Target, a GIY-YIG domain-containing protein from a Curtissbacteria bacterium: MYHFYILRCSDNSFYCGMTTDIDKRLKEHNSNSSRGAKYLRGKTPVSIVYTEKYLDIKSAMNRELQVKKWTRAKKEALIKGELELLKKL

Starting binder, a nanobody: QVQLQESGGGLVQAGGSLRLSCAASGNIFSISSMGWYRQAPGKEREFVASITRDGNANYADSVKGRFTISRDNAKNTVYLQMNSLKPEDTAVYYCAVVARVTPSPTGWDVYWGQGTQVTVSS

The two are predicted to dock like this:
């Protein structure tokens, strides 16, 4: 299974990613080591605020690319499950 | 509890066609991706096709151009049209549905059908 996820960072920014193992990836990000995402250095600890599961890697990758380009308002609507608001934004 | 009802499997000669269906029912808050995996005897379960709620489809290389996945969101049903079937397509085909039974934003899980046998004779 493949996961798309949104993290909330310590500076209140959002980070979008995908992985096959959410728990392992979260530990990597919070370790402040080279195994975590470079963008997140200085922004840890991070927490998972949203996930989606996908049946194939291409679907998860496409979702990450789509959502990472969204405005903060769209990301917040997605996280909160405000899907009618999301359609309007 | 999510229940999946698969249908459409069977025996067909090489070059033939089958259409699989899978309907999801039960206590469902939301469905996202739906798809199909298959497992031949002595092999691991492998990805066949998936389709997102928005209609974006993806296929394993071995079935591209021969299989078409579609869904009916009003019926919570996914279909697999399998054309130009080959003996190598012989497997148990499993429906897979990604769903939430609660509004939790991290509550997605994968539900599996019981499987339907597809046998392609040469």
């Amino acid at each position: 299974m493949y996961h798309f996820y949104i993290l909330r960072c310590s500076d209140n920014s959002f980070y979008c990613g995908m992985t096959t193992d959410i728990d392992k990836r979260l530990k990597e990000h919070n370790s402040n080591s080279s195994r975590g995402a470079k963008y997140l250095r200085g922004k840890t600890p991070v927490s998972i605020v949203y996930t989606e599961k996908y049946l194939d890697i291409k679907s998860a990758m496409n979702r990450e690319l789509q959502v990472k380009k969204w405005t903060r308002a769209k990301k917040e609507a997605l996280i909160k499950g405000e899907l009618e608001l999301l359609k309007k934004l | 509890q999510v229940q999946l009802q698969e249908s459409g499997g069977g025996l067909v000669q090489a070059g033939g066609s089958l259409r699989l269906s899978c309907a999801a029912s039960g206590n469902i808050f939301s469905i996202s991706s739906m798809g199909w995996y298959r497992q031949a005897p002595g092999k691991e379960r492998e990805f066949v096709a998936s389709i997102t709620r928005d209609g974006n489809a993806n296929y394993a290389d071995s079935v591209k151009g021969r299989f078409t996945i579609s869904r009916d969101n009003a019926k919570n049903t996914v279909y697999l049209q399998m054309n130009s079937l080959k003996p190598e397509d012989t497997a148990v085909y499993y429906c897979a549905v990604v769903a939430r039974v609660t509004p939790s934003p991290t509550g997605w899980d994968v539900y599996w059908g019981q499987g339907t046998q597809v046998t392609v004779s040469s």

The site comprises target strand residues I48 to Y54, loop residues M1, L55, D56 and G81, and helical residues including K58, S59, N62 and Q66. Numbering runs sequentially along each chain, without an antibody scheme, and every replacement is in the binder. All structures and outcomes here come from a model and remain unverified by experiment.

## Variant 1

What happens with M34F in CDR1 and V98Q in CDR3?

Result: Computed binding drops sharply, and the model finds no reliable complex. Binder M34 only grazes target L55, while V98 rests against target K53 and L55. Extra bulk at 34 or a polar amide beside the leucine could be responsible.

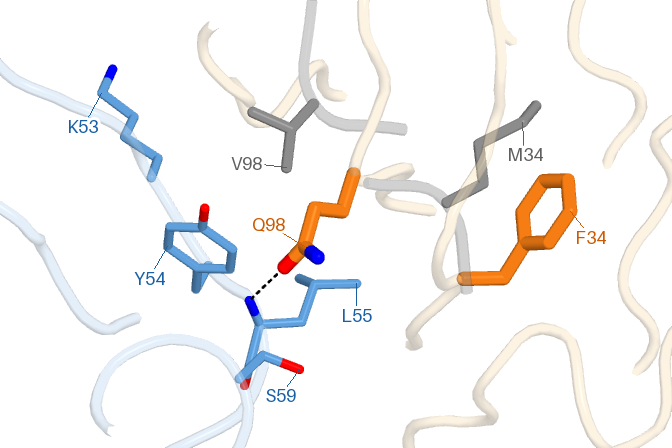
V98Q and M34F near target K53, Y54, L55 and S59, with old side chains gray, new ones orange and target residues blue. Here and below, any dashes link polar atoms that lie close in one sampled model; the discussion ignores those that don't recur across predictions.

## Variant 2

How does S33A in CDR1 compare with the parent sequence?

Result: It outperforms the parent in silico and is carried forward. The serine lies against target L55, whereas the alanine meets target Y54. Binder S32 and T52 also reach Y54, and S32 gains a hydrogen bond to the target K53 backbone. Binder Y37 loses target M1, and D109 loses its salt bridge to K53. Removing the hydroxyl may let the loops settle around the tyrosine.

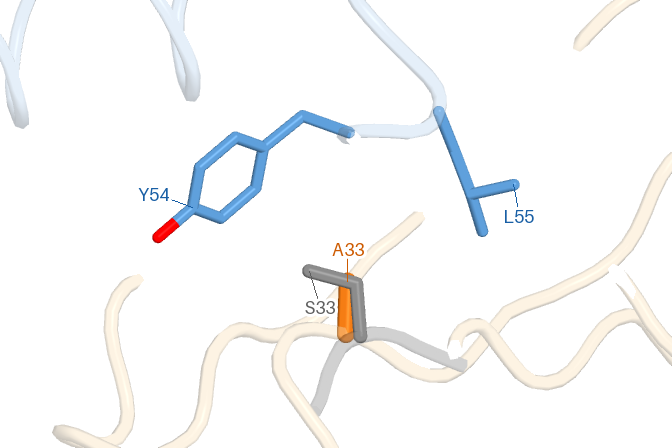
S33A beside target Y54 and L55.

## Variant 3

What follows from S32F in CDR1 with P105T in CDR3?

Result: The pair scores far below the parent, with no dependable binding mode. In the parent, binder S32 bonds to the target K53 backbone, while P105 sits against target Y50 and shares a backbone hydrogen bond with T51. Phenylalanine cannot form the serine's side-chain bonds and threonine is less rigid than proline, so either may contribute.

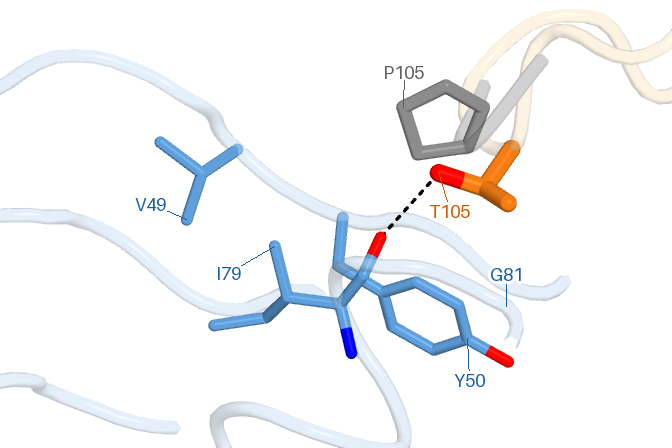
P105T with target V49, Y50, I79 and G81.

## Variant 4

How does the calculation treat T52S in CDR2?

Result: It strongly disfavors the replacement and cannot place the binder with confidence. Binder T52 touches target Y54. Serine keeps the hydroxyl but lacks the methyl group, which suggests that this small nonpolar surface supports the ring contact or the loop's shape.

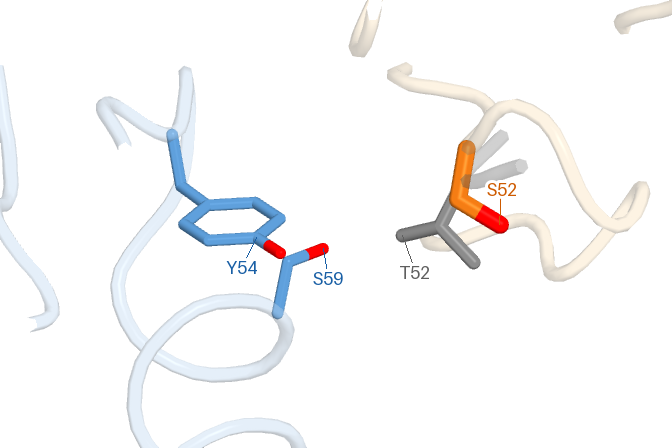
T52S near target Y54 and S59.

## Variant 5

And if T52S is combined with P105A?

Result: This variant also underperforms by a wide margin in silico, and its position on the target is uncertain. The replacements trim the binder side chains facing target Y54 and Y50. Since T52S has a similar effect alone, little can be concluded about P105A.

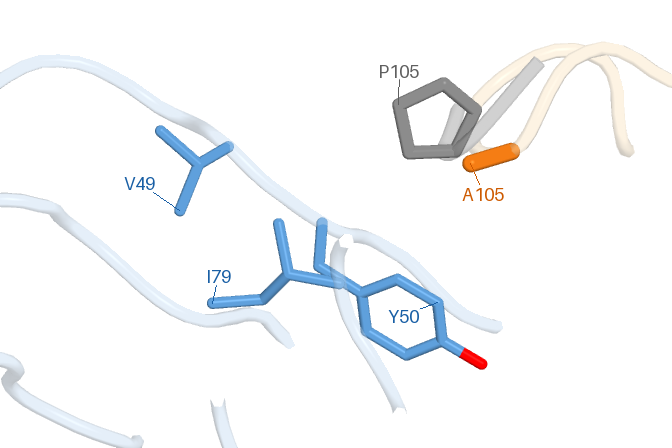
P105A with target V49, Y50 and I79.

## Variant 6

What do A96E and R100K, both in CDR3, do?

Result: Computed binding goes down steeply, leaving no trustworthy arrangement. Binder A96 contacts target L55, and R100 only brushes target Y50. Forcing a carboxylate against a leucine seems the likelier problem, as R100K preserves its charge, but neither is tested alone.

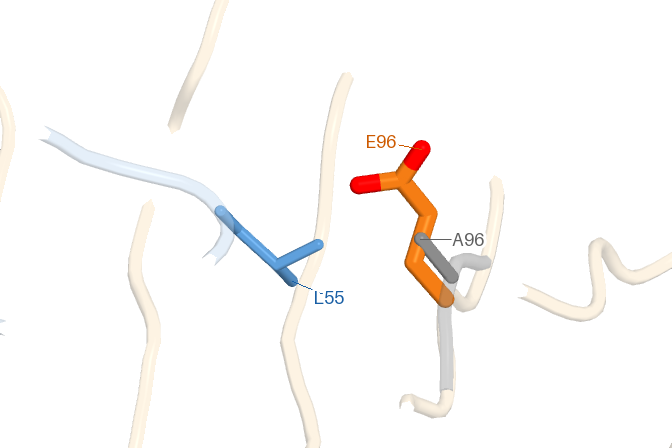
A96E beside target L55.

## Variant 7

How do S50N in CDR2 and V110T in CDR3 fare?

Result: They score far below the parent, and no convincing complex emerges. Binder S50 touches target L55 and hydrogen-bonds to D56, while V110 lies against target M1. Asparagine may be too long for the serine's place, and threonine adds polarity to a hydrophobic contact.

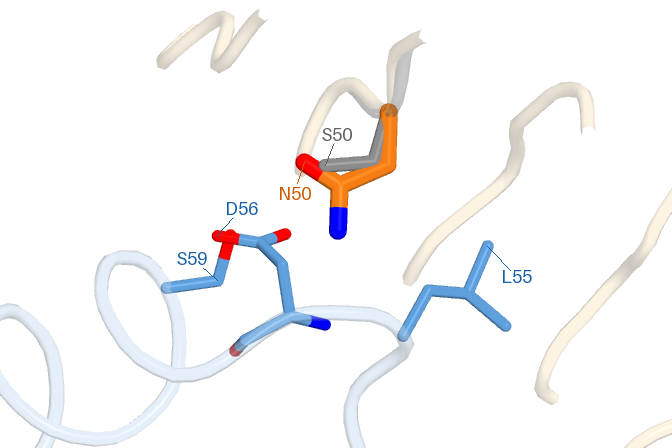
S50N overlaid on the parent's pose, with target L55, D56 and S59.

## Variant 8

What is the effect of N58Y in CDR2 with V101P in CDR3?

Result: The calculation favors the pair, which becomes the parent sequence. Binder N58 touches target D56 and K58 and hydrogen-bonds to S59. Tyrosine gives up that bond but lies against all of these residues, and binder F29 picks up target G81. Position 101 makes no lasting target contact in either form. The broad ring plausibly helps, though the proline could also contribute by stiffening CDR3.

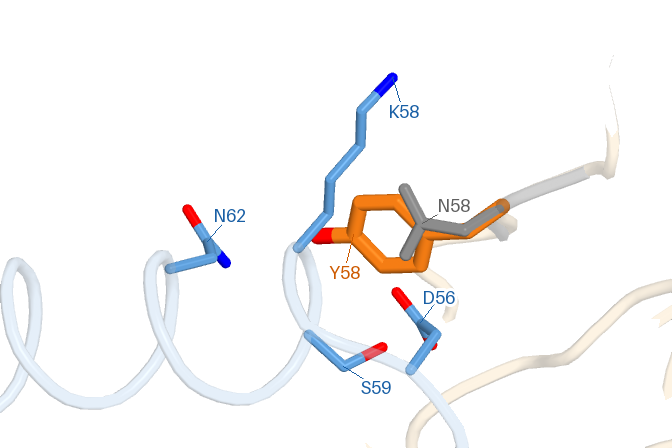
N58Y among target D56, K58, S59 and N62.

## Variant 9

Where do S50V and P105I leave the design?

Result: It underperforms badly in silico, with no well-defined placement. Valine lacks the hydroxyl that binder S50 offers target D56, and isoleucine removes the proline ring beside target Y50. Either loss could outweigh the added hydrophobic surface.

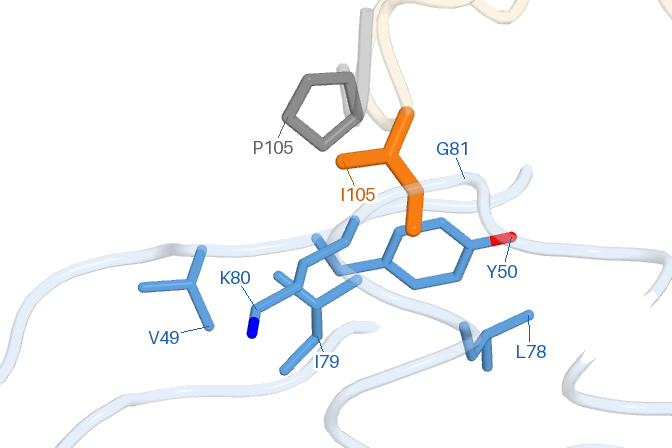
P105I overlaid on the parent's pose, with target V49, Y50, L78, I79, K80 and G81.

## Variant 10

What does S32F do by itself?

Result: Computed binding falls a long way. The phenylalanine contacts target E52 and Y54, but the serine's bond to the K53 backbone disappears. Binder W108 loses its hydrogen bonds to target T51 and K53 and its contact with E52, gaining one with H3. Binder R100 and T106 bond to T51 instead. The ring appears to displace CDR3 along the strand, and may also account for variant 3.

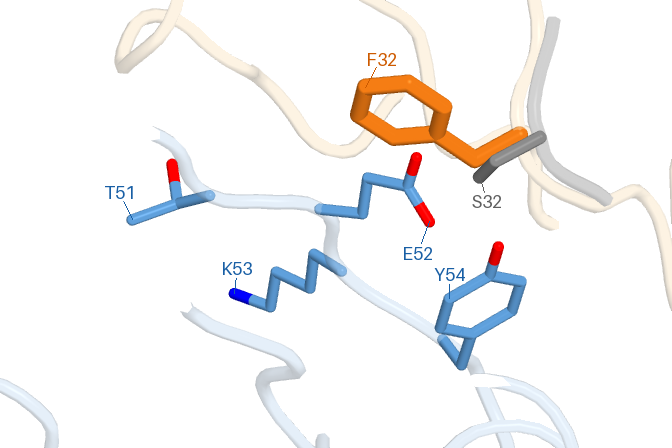
S32F beside target T51, E52, K53 and Y54.

## Variant 11

How does S32W with the reversion Y58N compare?

Result: The calculation heavily disfavors it and yields no credible docking. Binder S32 gives way to an even larger ring near target K53 and Y54, while position 58 loses the aromatic face covering target D56, K58 and S59. Earlier parents tolerate N58, so the tryptophan is the stronger suspect.

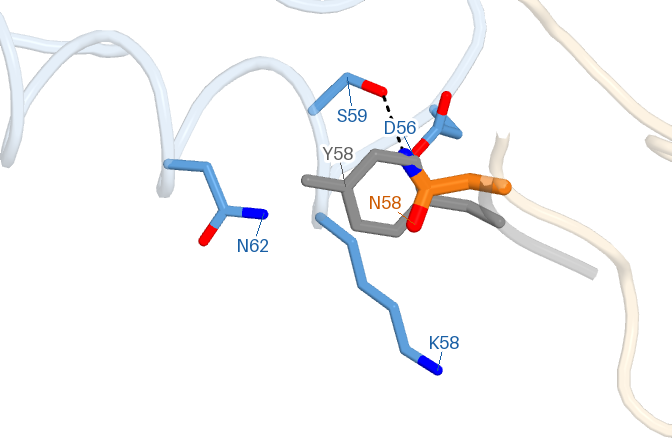
Y58N among target D56, K58, S59 and N62.

## Variant 12

What comes of T106I and V110D in CDR3?

Result: The variant scores below the parent. Binder T106 only skims target I48 and T51, whereas isoleucine contacts Y50 and T51. Like the valine, D110 touches target M1, and it adds a salt bridge to K53. Binder A33 gains target L55, but F29 loses G81, Y37 loses L55, and D54 loses its hydrogen bond to Q66. These losses, or a charge beside the methionine, may outweigh the gains.

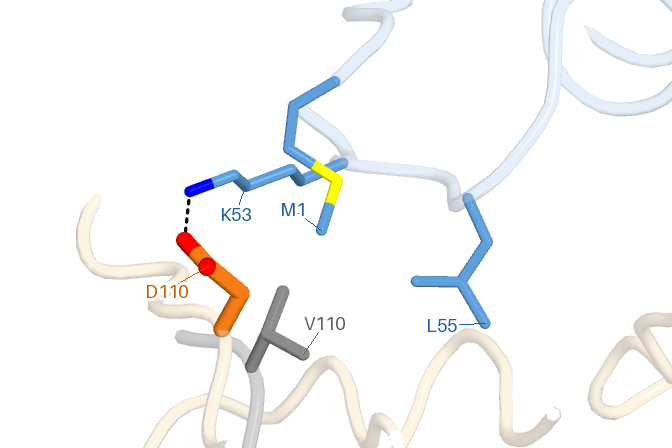
V110D with target M1, K53 and L55.

## Variant 13

What about V98A and D109E in CDR3?

Result: Computed binding goes up, and both replacements are kept. Alanine at 98 retains target K53 but releases L55. Binder D109 hardly reaches K53, while the longer glutamate forms a salt bridge with it. Binder Y58 gains a hydrogen bond to target N62, W108 gains contact with T51, and V110 meets L55 as Y37 leaves it. Better reach to the lysine is a plausible cause, although the smaller alanine may help the fit.

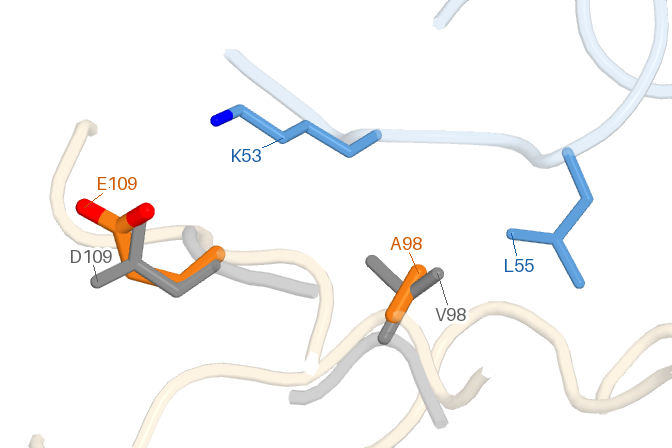
V98A and D109E near target K53 and L55.

## Variant 14

How does the model respond to S32E with T52I?

Result: The pair is strongly disfavored. Binder E32 touches and hydrogen-bonds to target Y54, but loses the serine's bond to the K53 backbone and sits against the like-charged target E52. I52 maintains the threonine's contact with Y54. Binder D54 and W108 lose hydrogen bonds to target Q66 and K53, respectively, and V110 leaves L55. Repulsion and crowding at 32 are likely contributors, though T52I is not tested separately.

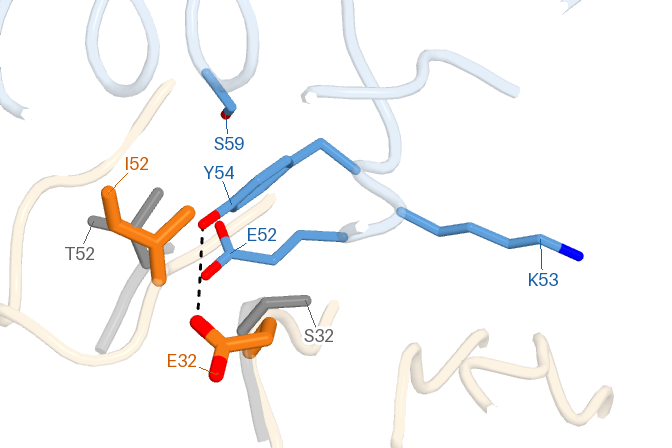
S32E and T52I with target E52, K53, Y54 and S59.

## Variant 15

What changes with A33T in CDR1 and D54S in CDR2?

Result: The variant underperforms the parent in silico. Binder T33 touches target Y54 and L55 just as the alanine does, but S54 forfeits the aspartate's hydrogen bond to target Q66. Binder T52 loses Y54 and V110 loses L55, which Y37 regains. The missing bond or the extra bulk at 33 could explain the decline.

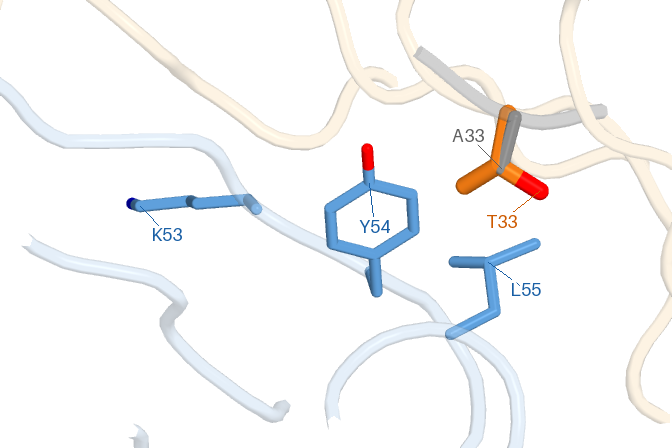
A33T beside target K53, Y54 and L55.

## Variant 16

What is the effect of P105K alone?

Result: It scores below the parent. The backbone hydrogen bond to target T51 survives, but the lysine lies against target V49 and I79 instead of Y50, and binder V110 loses target K53. A flexible, charged chain probably suits this largely hydrophobic patch less well than proline does.

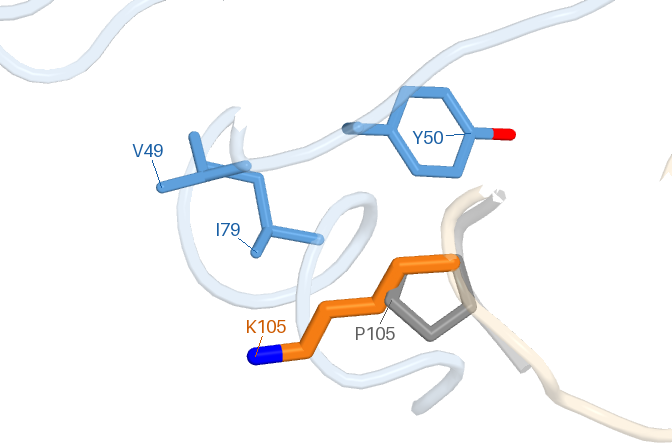
P105K with target V49, Y50 and I79.

## The resulting design

The best design is variant 13, which carries S33A, N58Y, V98A, V101P and D109E. It scores far above the starting binder, and its interface is predicted with confidence.

Final sequence: QVQLQESGGGLVQAGGSLRLSCAASGNIFSISAMGWYRQAPGKEREFVASITRDGNAYYADSVKGRFTISRDNAKNTVYLQMNSLKPEDTAVYYCAVAARPTPSPTGWEVYWGQGTQVTVSS

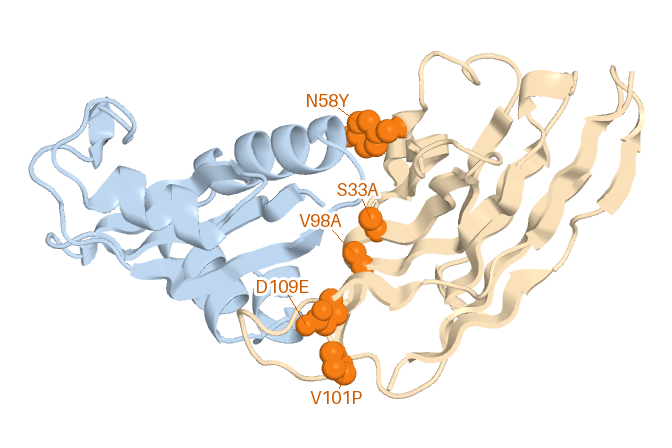
The whole final complex, with the target pale blue, the binder pale orange and side chains that differ from the start as orange spheres.

## What the predictions favor

Around target Y54 and L55, the predictions favor compact binder side chains: serine at 32 to bond to the K53 backbone, alanine at 33, threonine at 52, and serine at 50 to bond to target D56. Binder Y37, F47, A96, V110 and W112 complete a mostly nonpolar surface over target L55 and M1.

Along the target strand, they favor keeping binder P105 against Y50 and W108 hydrogen-bonded to the T51 and K53 backbone. Target K53 is well served by binder E109 together with A98. On the helical side, the preferred design has a tyrosine at 58 spanning target D56 to N62 and an aspartate at 54 reaching Q66.

The clearest replacements to avoid are phenylalanine at 32, serine at 52 and lysine at 105. Paired replacements also caution against other large or acidic residues at 32, changes at 50, and polar or charged groups at 96, 98 and 110. A new contact is not enough to raise predicted binding, particularly when it comes at the cost of existing hydrogen bonds.